# Reading a nanobody interface with a phage protein

The target is a phage protein from bacteria, or possibly one domain of it.

Target sequence: MDKDFVLQMANTIKDQLVGMTSLNVIRSWGIGNFVATEYKSMAALKFPVNGRLFRGNVIIAYNALDYYEVYLQNYAGTECIGEEVYFDELGCVIDEAVERGKDEAEYRRFLLKECFS

Starting nanobody (VHH) sequence: QVQLVESGGGLVQPGGSLRLSCAASGFPFRLYIMNWVRQPPGKGLEWVSAIKLLGRITYYADSVEGRFTIIRDNDKKMVYLQMTSLKTEDTAVYYCARVPPGSPPKAFRKAKPEGQGTQVTVSS

Structure prediction before any mutation:
């Protein structure tokens, strides 16, 4: 893989994610530093998260069909959470898996407990 | 600083062929989905074709499928539109346009011209 392409693609993914996702949502993931890398021979952006539902690395890879694939990686292994993701869906896909979950009322109750703890 | 320069238009008879070119500069060309759009006389913009980053996946409007071929050269930062079996309905100013990677196909219709375009006139 061309190293310049990997770096350019990783920066593009970063800009798309940050541009389409509110800063408060990104901060709720406990996000760490962005790293440009290759994953499964795809140009990718990798970053650590420490969210309510998941702690580990998020990997966003650009595949040969011009879709994003999203992976959650920790000490136990790696799970694919989306294979045909568009750039404007990245924030929602990650937020659901890392922090918010599918049950909005459960998440709201969690936030109230954090506030009073 | 972004430049898209279209060329290759002209006057051609129905059934004829023409090849349009688009020279790109001022942005990381190989990271963009490239599109052709056209503006027929007195009408709004009409999406024609798109090609994804690697040049392997292409899309065409129903009205041109089977007659037009979109091609890209990432090394030369060029997009082409090979047009055959031209009809009077194909008369328009043709523009190339860019769309970010990871965009859904519905976003291709929203690709905006950034250049002057090239006139294609199909007439007897």
């Amino acid at each position: 893989m061309d190293k310049d392409f990997v770096l350019q693609m990783a920066n593009t993914i970063k800009d798309q994610l940050v541009g389409m996702t509110s800063l408060n949502v990104i901060r709720s993931w406990g996000i760490g530093n962005f790293v440009a890398t290759e994953y499964k021979s795809m140009a990718a952006l990798k970053f650590p998260v420490n969210g309510r539902l998941f702690r580990g690395n998020v990997i966003i890879a650009y595949n040969a069909l011009d879709y994003y694939e999203v992976y959650l990686q920790n000490y136990a292994g790696t799970e694919c959470i989306g294979e045909e993701v568009y750039f404007d869906e990245l924030g929602c896909v990650i937020d659901e898996a890392v922090e918010r979950g599918k049950d909005e009322a459960e998440y709201r109750r969690f936030l109230l407990k954090e506030c009073f703890s | 600083q972004v430049q898209l320069v279209e060329s290759g238009g002209g006057l051609v008879q129905p059934g004829g062929s023409l090849r349009l070119s688009c020279a790109a500069s001022g942005f990381p060309f190989r990271l963009y989905i490239m599109n052709w759009v056209r503006q027929p006389p007195g009408k709004g913009l009409e999406w024609v074709s798109a090609i994804k980053l690697l040049g392997r996946i292409t899309y065409y409007a129903d009205s041109v499928e089977g007659r037009f071929t979109i091609i890209r050269d990432n090394d030369k930062k060029m997009v082409y539109l090979q047009m055959t079996s031209l009809k009077t309905e194909d008369t328009a100013v043709y523009y190339c346009a860019r769309v970010p990677p990871g965009s859904p196909p519905k976003a291709f219709r929203k690709a905006k011209p950034e250049g002057q375009g090239t006139q294609v006139t199909v007439s007897s």

The target's site includes a helical face (F5, Q8, M9, T12, Q16), a strand-and-loop segment (Y62, A64, L65, D66, Y68), and an aromatic, acidic patch (Y86, F87, D88, E89). Numbering is sequential along each chain and follows no antibody scheme. Every structure and binding outcome here is computed, and none is measured.

Each variant is built from and compared with the baseline, the best design so far. Mutations are always in the binder.

## The CDR loops across the site

Suppose someone swaps in P28->S, P101->Y and S103->I. Would that be an upgrade for predicted binding?

Result: No, a large downgrade. In the baseline, binder P101 rests against target T12 and Y62, binder S103 meets target F87, and binder P28 grazes target Q8. The variant cannot be placed reliably, so its contacts are unknown. Two bulkier side chains may crowd the CDR3 tip.

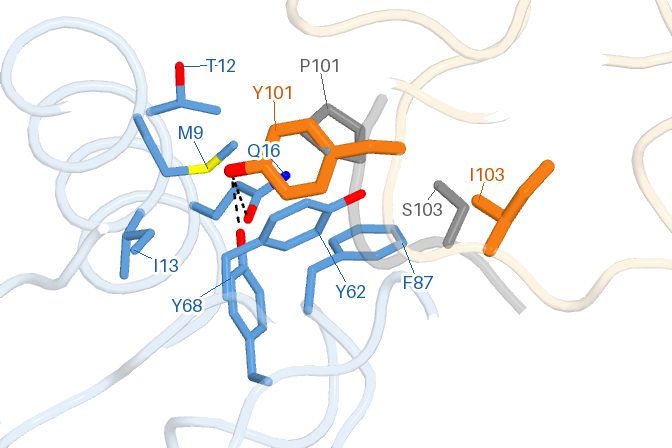
P101->Y and S103->I near target T12, Y62 and F87, with old side chains gray, new ones orange and target residues blue. In every panel, a dashed line is a polar contact in that particular model; the discussion ignores those that don't recur across predictions.

Is the variant with L31->D, K52->R and P100->A predicted to bind better than the baseline, worse, or the same?

Result: Far worse. No trustworthy pose emerges. Binder L31 normally lies against target F5, Q8 and M9, a largely nonpolar setting that plausibly disfavors aspartate. The changes to binder K52, beside target D66, and binder P100, near target Q16, could also contribute.

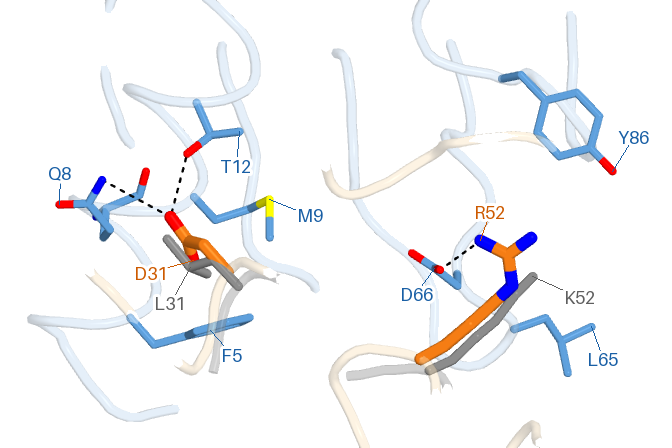
L31->D and K52->R with target F5, Q8, M9 and D66.

Can I order I33->V, K52->T and S103->A without expecting to lose binding?

Result: Yes, predicted binding improves greatly, and this becomes the baseline. Binder A103 keeps serine's contact with target F87, and binder V33 now brushes target Y62 and D66. Binder T52 touches target D66 more lightly than lysine does. Elsewhere, binder L53 gains target F5, and binder P104 gains target F87 and D88. Smaller side chains may let the loops settle closer, though no single mutation can take the credit.

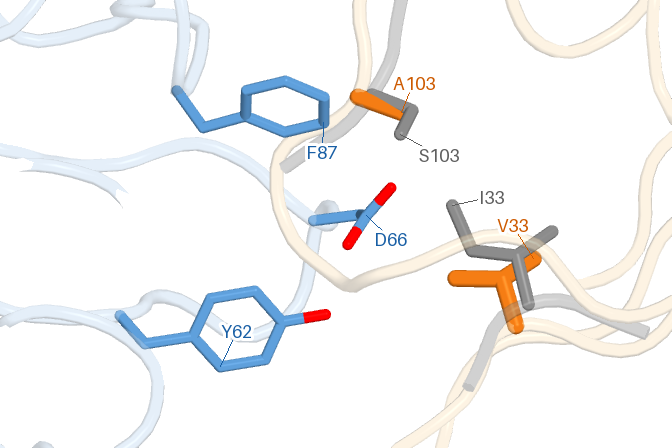
S103->A and I33->V with target Y62, D66 and F87.

## The CDR3 tip and the surface around target Y62

Suppose someone introduces T52->I, A103->Q and F108->L. Is that a predicted upgrade?

Result: No, a downgrade. Binder I52 presses more fully against target D66, and binder Q103 still meets target F87, while binder L108 loses a faint contact with target D66. The hydrogen bond from binder R30 to target Q8 disappears, as does the contact between binder P104 and target D88. Added bulk may shift the loops.

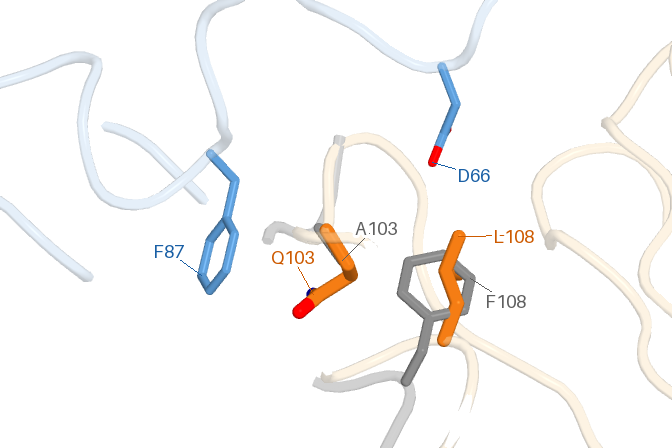
A103->Q and F108->L with target D66 and F87.

How does predicted binding with R30->I, P101->A and F108->L compare with the baseline: better, worse, or the same?

Result: Worse. Binder A101 keeps the backbone hydrogen bond to target Q16 and the contact with Y62, but lacks proline's reach to target M9 and T12. Binder I30 stays on target F5, giving up arginine's salt bridge to target D2 and hydrogen bond to Q8. Binder L108 again leaves target D66. Thinner coverage of the helix is a plausible cause.

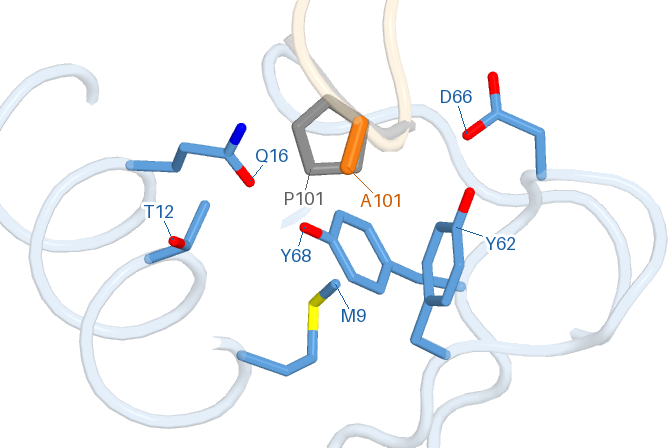
P101->A with target M9, T12, Q16 and Y62.

Can I order I57->V, P100->V and P101->H without worrying about losing binding?

Result: No, predicted binding drops sharply. Binder V57 still meets target L65, and binder V100 remains peripheral. Binder H101 retains proline's contacts and adds a hydrogen bond to target Y68, so the contacts do not explain the drop. Because proline restricts the backbone, removing two may loosen CDR3.

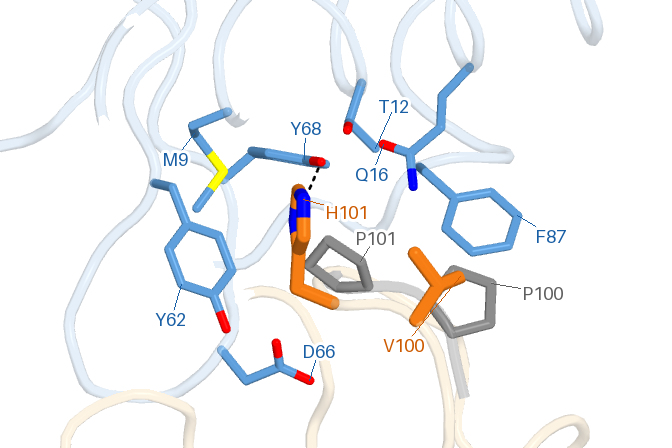
P101->H and P100->V with target T12, Q16, Y62, Y68 and F87.

Suppose the mutations are V33->Y, Y59->F and K106->N. Would modelled binding get an upgrade?

Result: No, a steep downgrade. Binder Y33 turns a glancing contact with target D66 into a hydrogen bond, but binder L53 loses target F5 and binder I57 loses target L65. The large ring may displace CDR2. Faint contacts from binder positions 59 and 106 to target L65 and D88, respectively, also vanish.

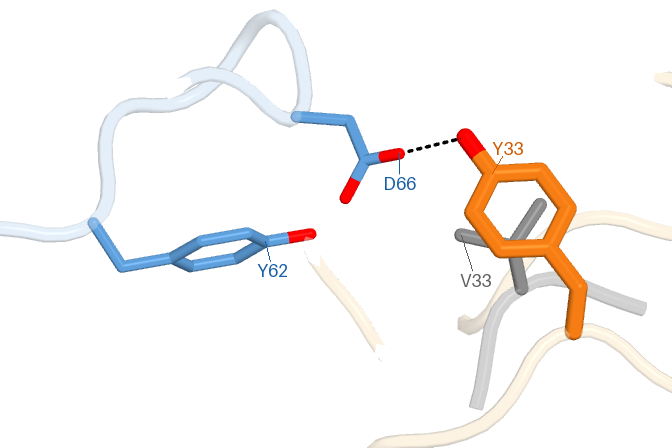
V33->Y with target Y62 and D66.

## The target's F5 and its aromatic, acidic patch

Is the R30->F, P104->Q and P105->N variant expected to bind better, worse, or the same?

Result: Far worse. Binder P104 lies across target Y86, F87 and D88. Its replacement keeps Y86 but turns toward target L65, D66 and Y67, while binder N105 hydrogen-bonds to target Y86. This suggests a rearranged CDR3 without its prolines. Binder F30 touches target F5 and Q8 but cannot supply arginine's polar bonds.

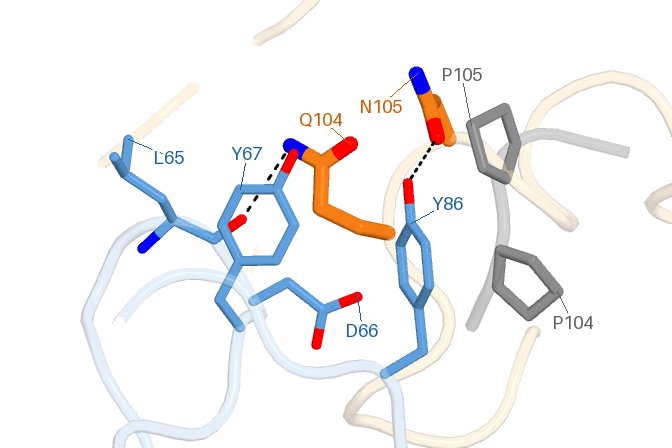
P104->Q and P105->N with target L65, D66, Y67 and Y86, the old binder overlaid on the new pose.

Can I order R30->G, Y59->F and A103->L and expect to keep binding?

Result: No, predicted binding falls a long way. Without a side chain, binder G30 only skims target F5 and loses the bonds to target D2 and Q8. Binder F59 slips away from target L65. Binder L103 still meets target F87, but neighboring binder P104 loses target F87 and D88, suggesting that leucine props the loop away.

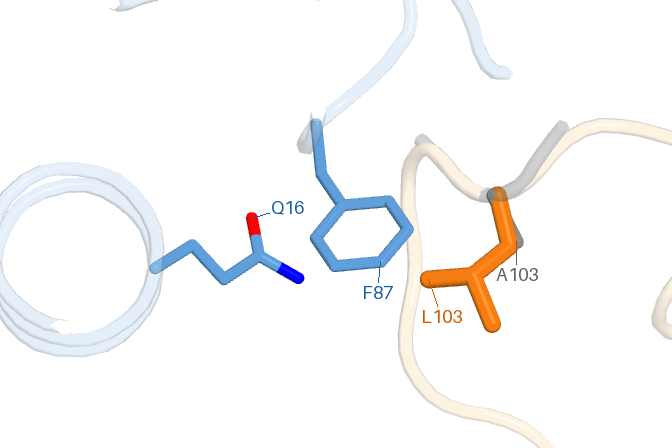
A103->L with target Q16 and F87.

Suppose someone swaps in R30->I, V33->D and P104->H. Would that upgrade predicted binding?

Result: No, it is a large downgrade. Binder D33 puts a negative charge close to target D66, a likely source of repulsion. Binder H104 keeps only target Y86 from proline's contacts, and binder I30 keeps only target F5. Added CDR2 contacts with target Y62, A64 and D66 do not compensate.

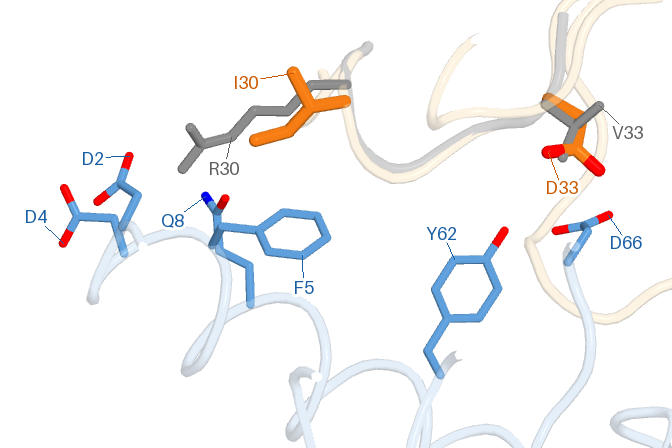
R30->I and V33->D with target D2, F5, Q8 and D66.

With R30->L, T52->I and P104->R, is computed binding better, worse, or the same?

Result: Worse. Binder R104 gives up target F87 but keeps Y86 and forms salt bridges with target D88 and E89, an apparently good charge match. Binder L30 keeps target F5 without arginine's polar bonds, and binder I52 leans on target D66. The contacts do not reveal which mutation costs most.

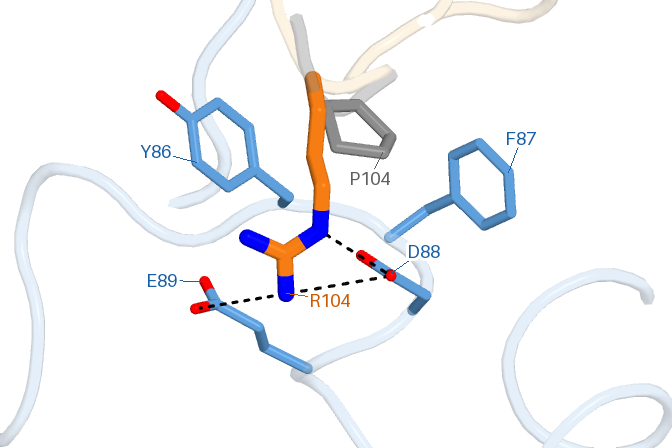
P104->R with target Y86, F87, D88 and E89.

Can I order R30->I, I57->T and P104->R without worrying about weaker binding?

Result: Yes, predicted binding improves greatly, and all three mutations join the baseline. Binder R104 again pairs with target D88 and E89, while binder I30 retains only target F5. Binder T57 stays against target L65 and adds a hydrogen bond to the backbone of target A64. Binder T52 now bonds to that backbone too, and both it and binder V33 settle against target D66.

The preceding variant also carries R104, so the difference between them lies at binder positions 30, 52 and 57. The paired threonine hydroxyls offer a plausible explanation.

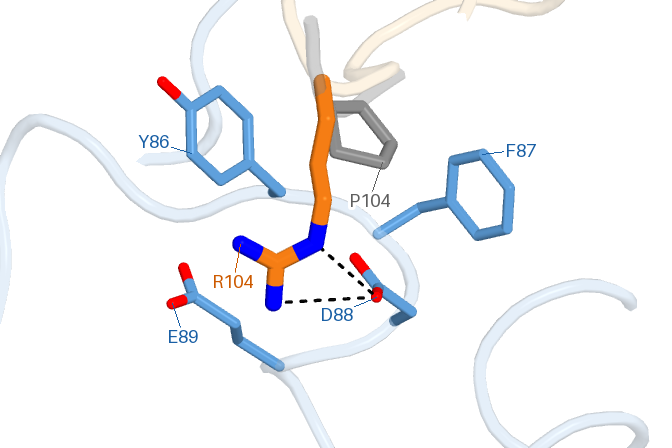
P104->R beside target Y86, F87, D88 and E89.

## CDR2, its neighbors and the target's A64 loop

Suppose someone makes L31->R, T57->L and Y59->F. Is an upgrade in binding predicted?

Result: No, a large downgrade. Binder R31 keeps target Q8 and adds a hydrogen bond to target T12 and a salt bridge to D15. However, binder L57 and F59 lack the hydroxyls that bond to the backbone of target A64 and L65, and binder T52 loses its hold too. Losing this network probably outweighs the new helix contacts.

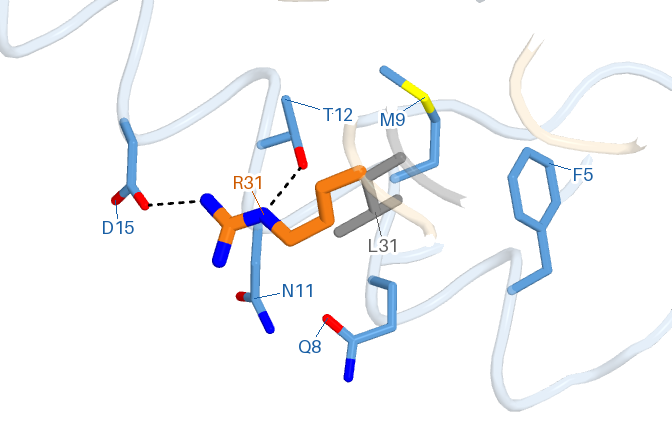
L31->R with target Q8, T12 and D15.

Is the Y59->D, G102->E and P105->L variant better, worse, or the same for predicted binding?

Result: Far worse. Its placement is too uncertain to read contacts from. In the baseline, the backbone of binder G102 hydrogen-bonds to target D66 and F87, binder Y59 bonds to target L65, and binder P105 rests on target Y86. Glutamate may crowd the glycine's position while bringing negative charge toward target D66.

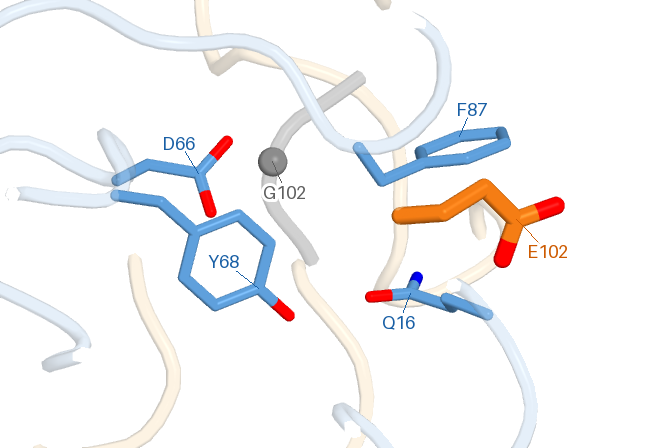
G102->E with target Q16, D66, Y68 and F87, the variant overlaid on the baseline's pose.

Can I order T52->L, L54->G and A103->V without expecting a loss?

Result: No, modelled binding drops steeply. Binder L52 touches target L65 and D66, but the hydrogen bonds from binder positions 52 and 57 to target A64 both disappear. Binder G54 loses target F5, while binder V103 keeps target F87. A loosened CDR2 is a reasonable inference.

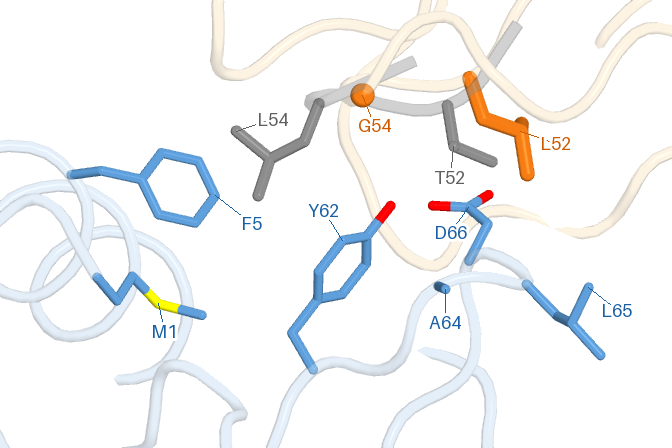
T52->L and L54->G with target F5, A64, L65 and D66.

Suppose someone swaps in P28->T, L54->G and F108->L. Would that be a predicted upgrade?

Result: No, a downgrade. Binder T28 gains only a light touch on target Q8, and binder L108 loses one on target D66. Binder G54 again gives up target F5. That missing hydrophobic contact may be the main cost, although the mutation is never tested alone.

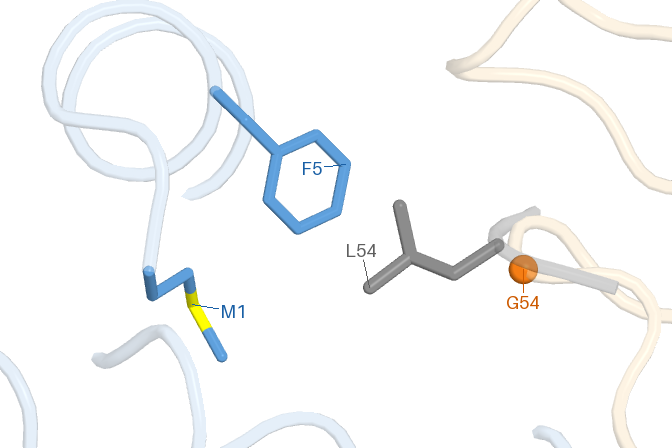
L54->G with target M1 and F5.

## The whole interface

The best design carries R30->I, I33->V, K52->T, I57->T, S103->A and P104->R, and is predicted to bind far better than the start.

Final sequence: QVQLVESGGGLVQPGGSLRLSCAASGFPFILYVMNWVRQPPGKGLEWVSAITLLGRTTYYADSVEGRFTIIRDNDKKMVYLQMTSLKTEDTAVYYCARVPPGARPKAFRKAKPEGQGTQVTVSS

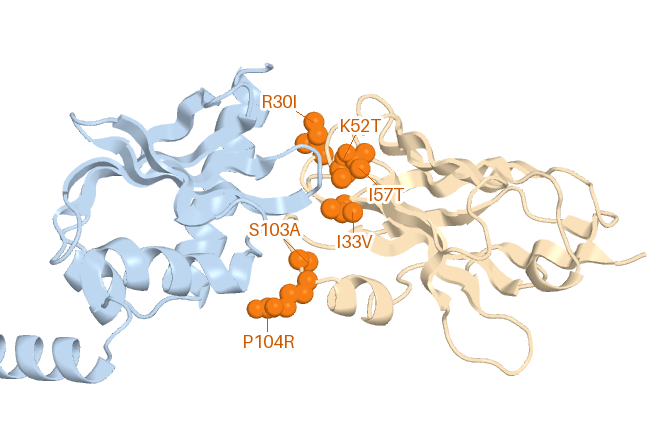
The final complex, with the target pale blue, the binder pale orange and side chains that differ from the start as orange spheres.

Along the target's helix, the predictions favor nonpolar binder side chains: I30, L53 and L54 against target F5, and L31 against target Q8. At the backbone of target A64 and L65, they favor hydroxyls from binder T52, T57 and Y59, with a small, neutral binder V33 beside target D66.

In CDR3, they favor a compact tip. Binder P101 fits against target M9, T12 and Y62, binder G102 supplies backbone hydrogen bonds, and binder A103 and P105 meet target F87 and Y86, respectively. Positively charged binder R104 complements target D88 and E89.

Because the mutations come in groups, advice on any one position is an inference. The predictions lean against acidic residues near target D66, bulk at binder positions 33, 52 and 103, replacing binder P101, and removing CDR2's hydroxyls or its L54 side chain. A new hydrogen bond or salt bridge often fails to improve predicted binding when these contacts are disturbed.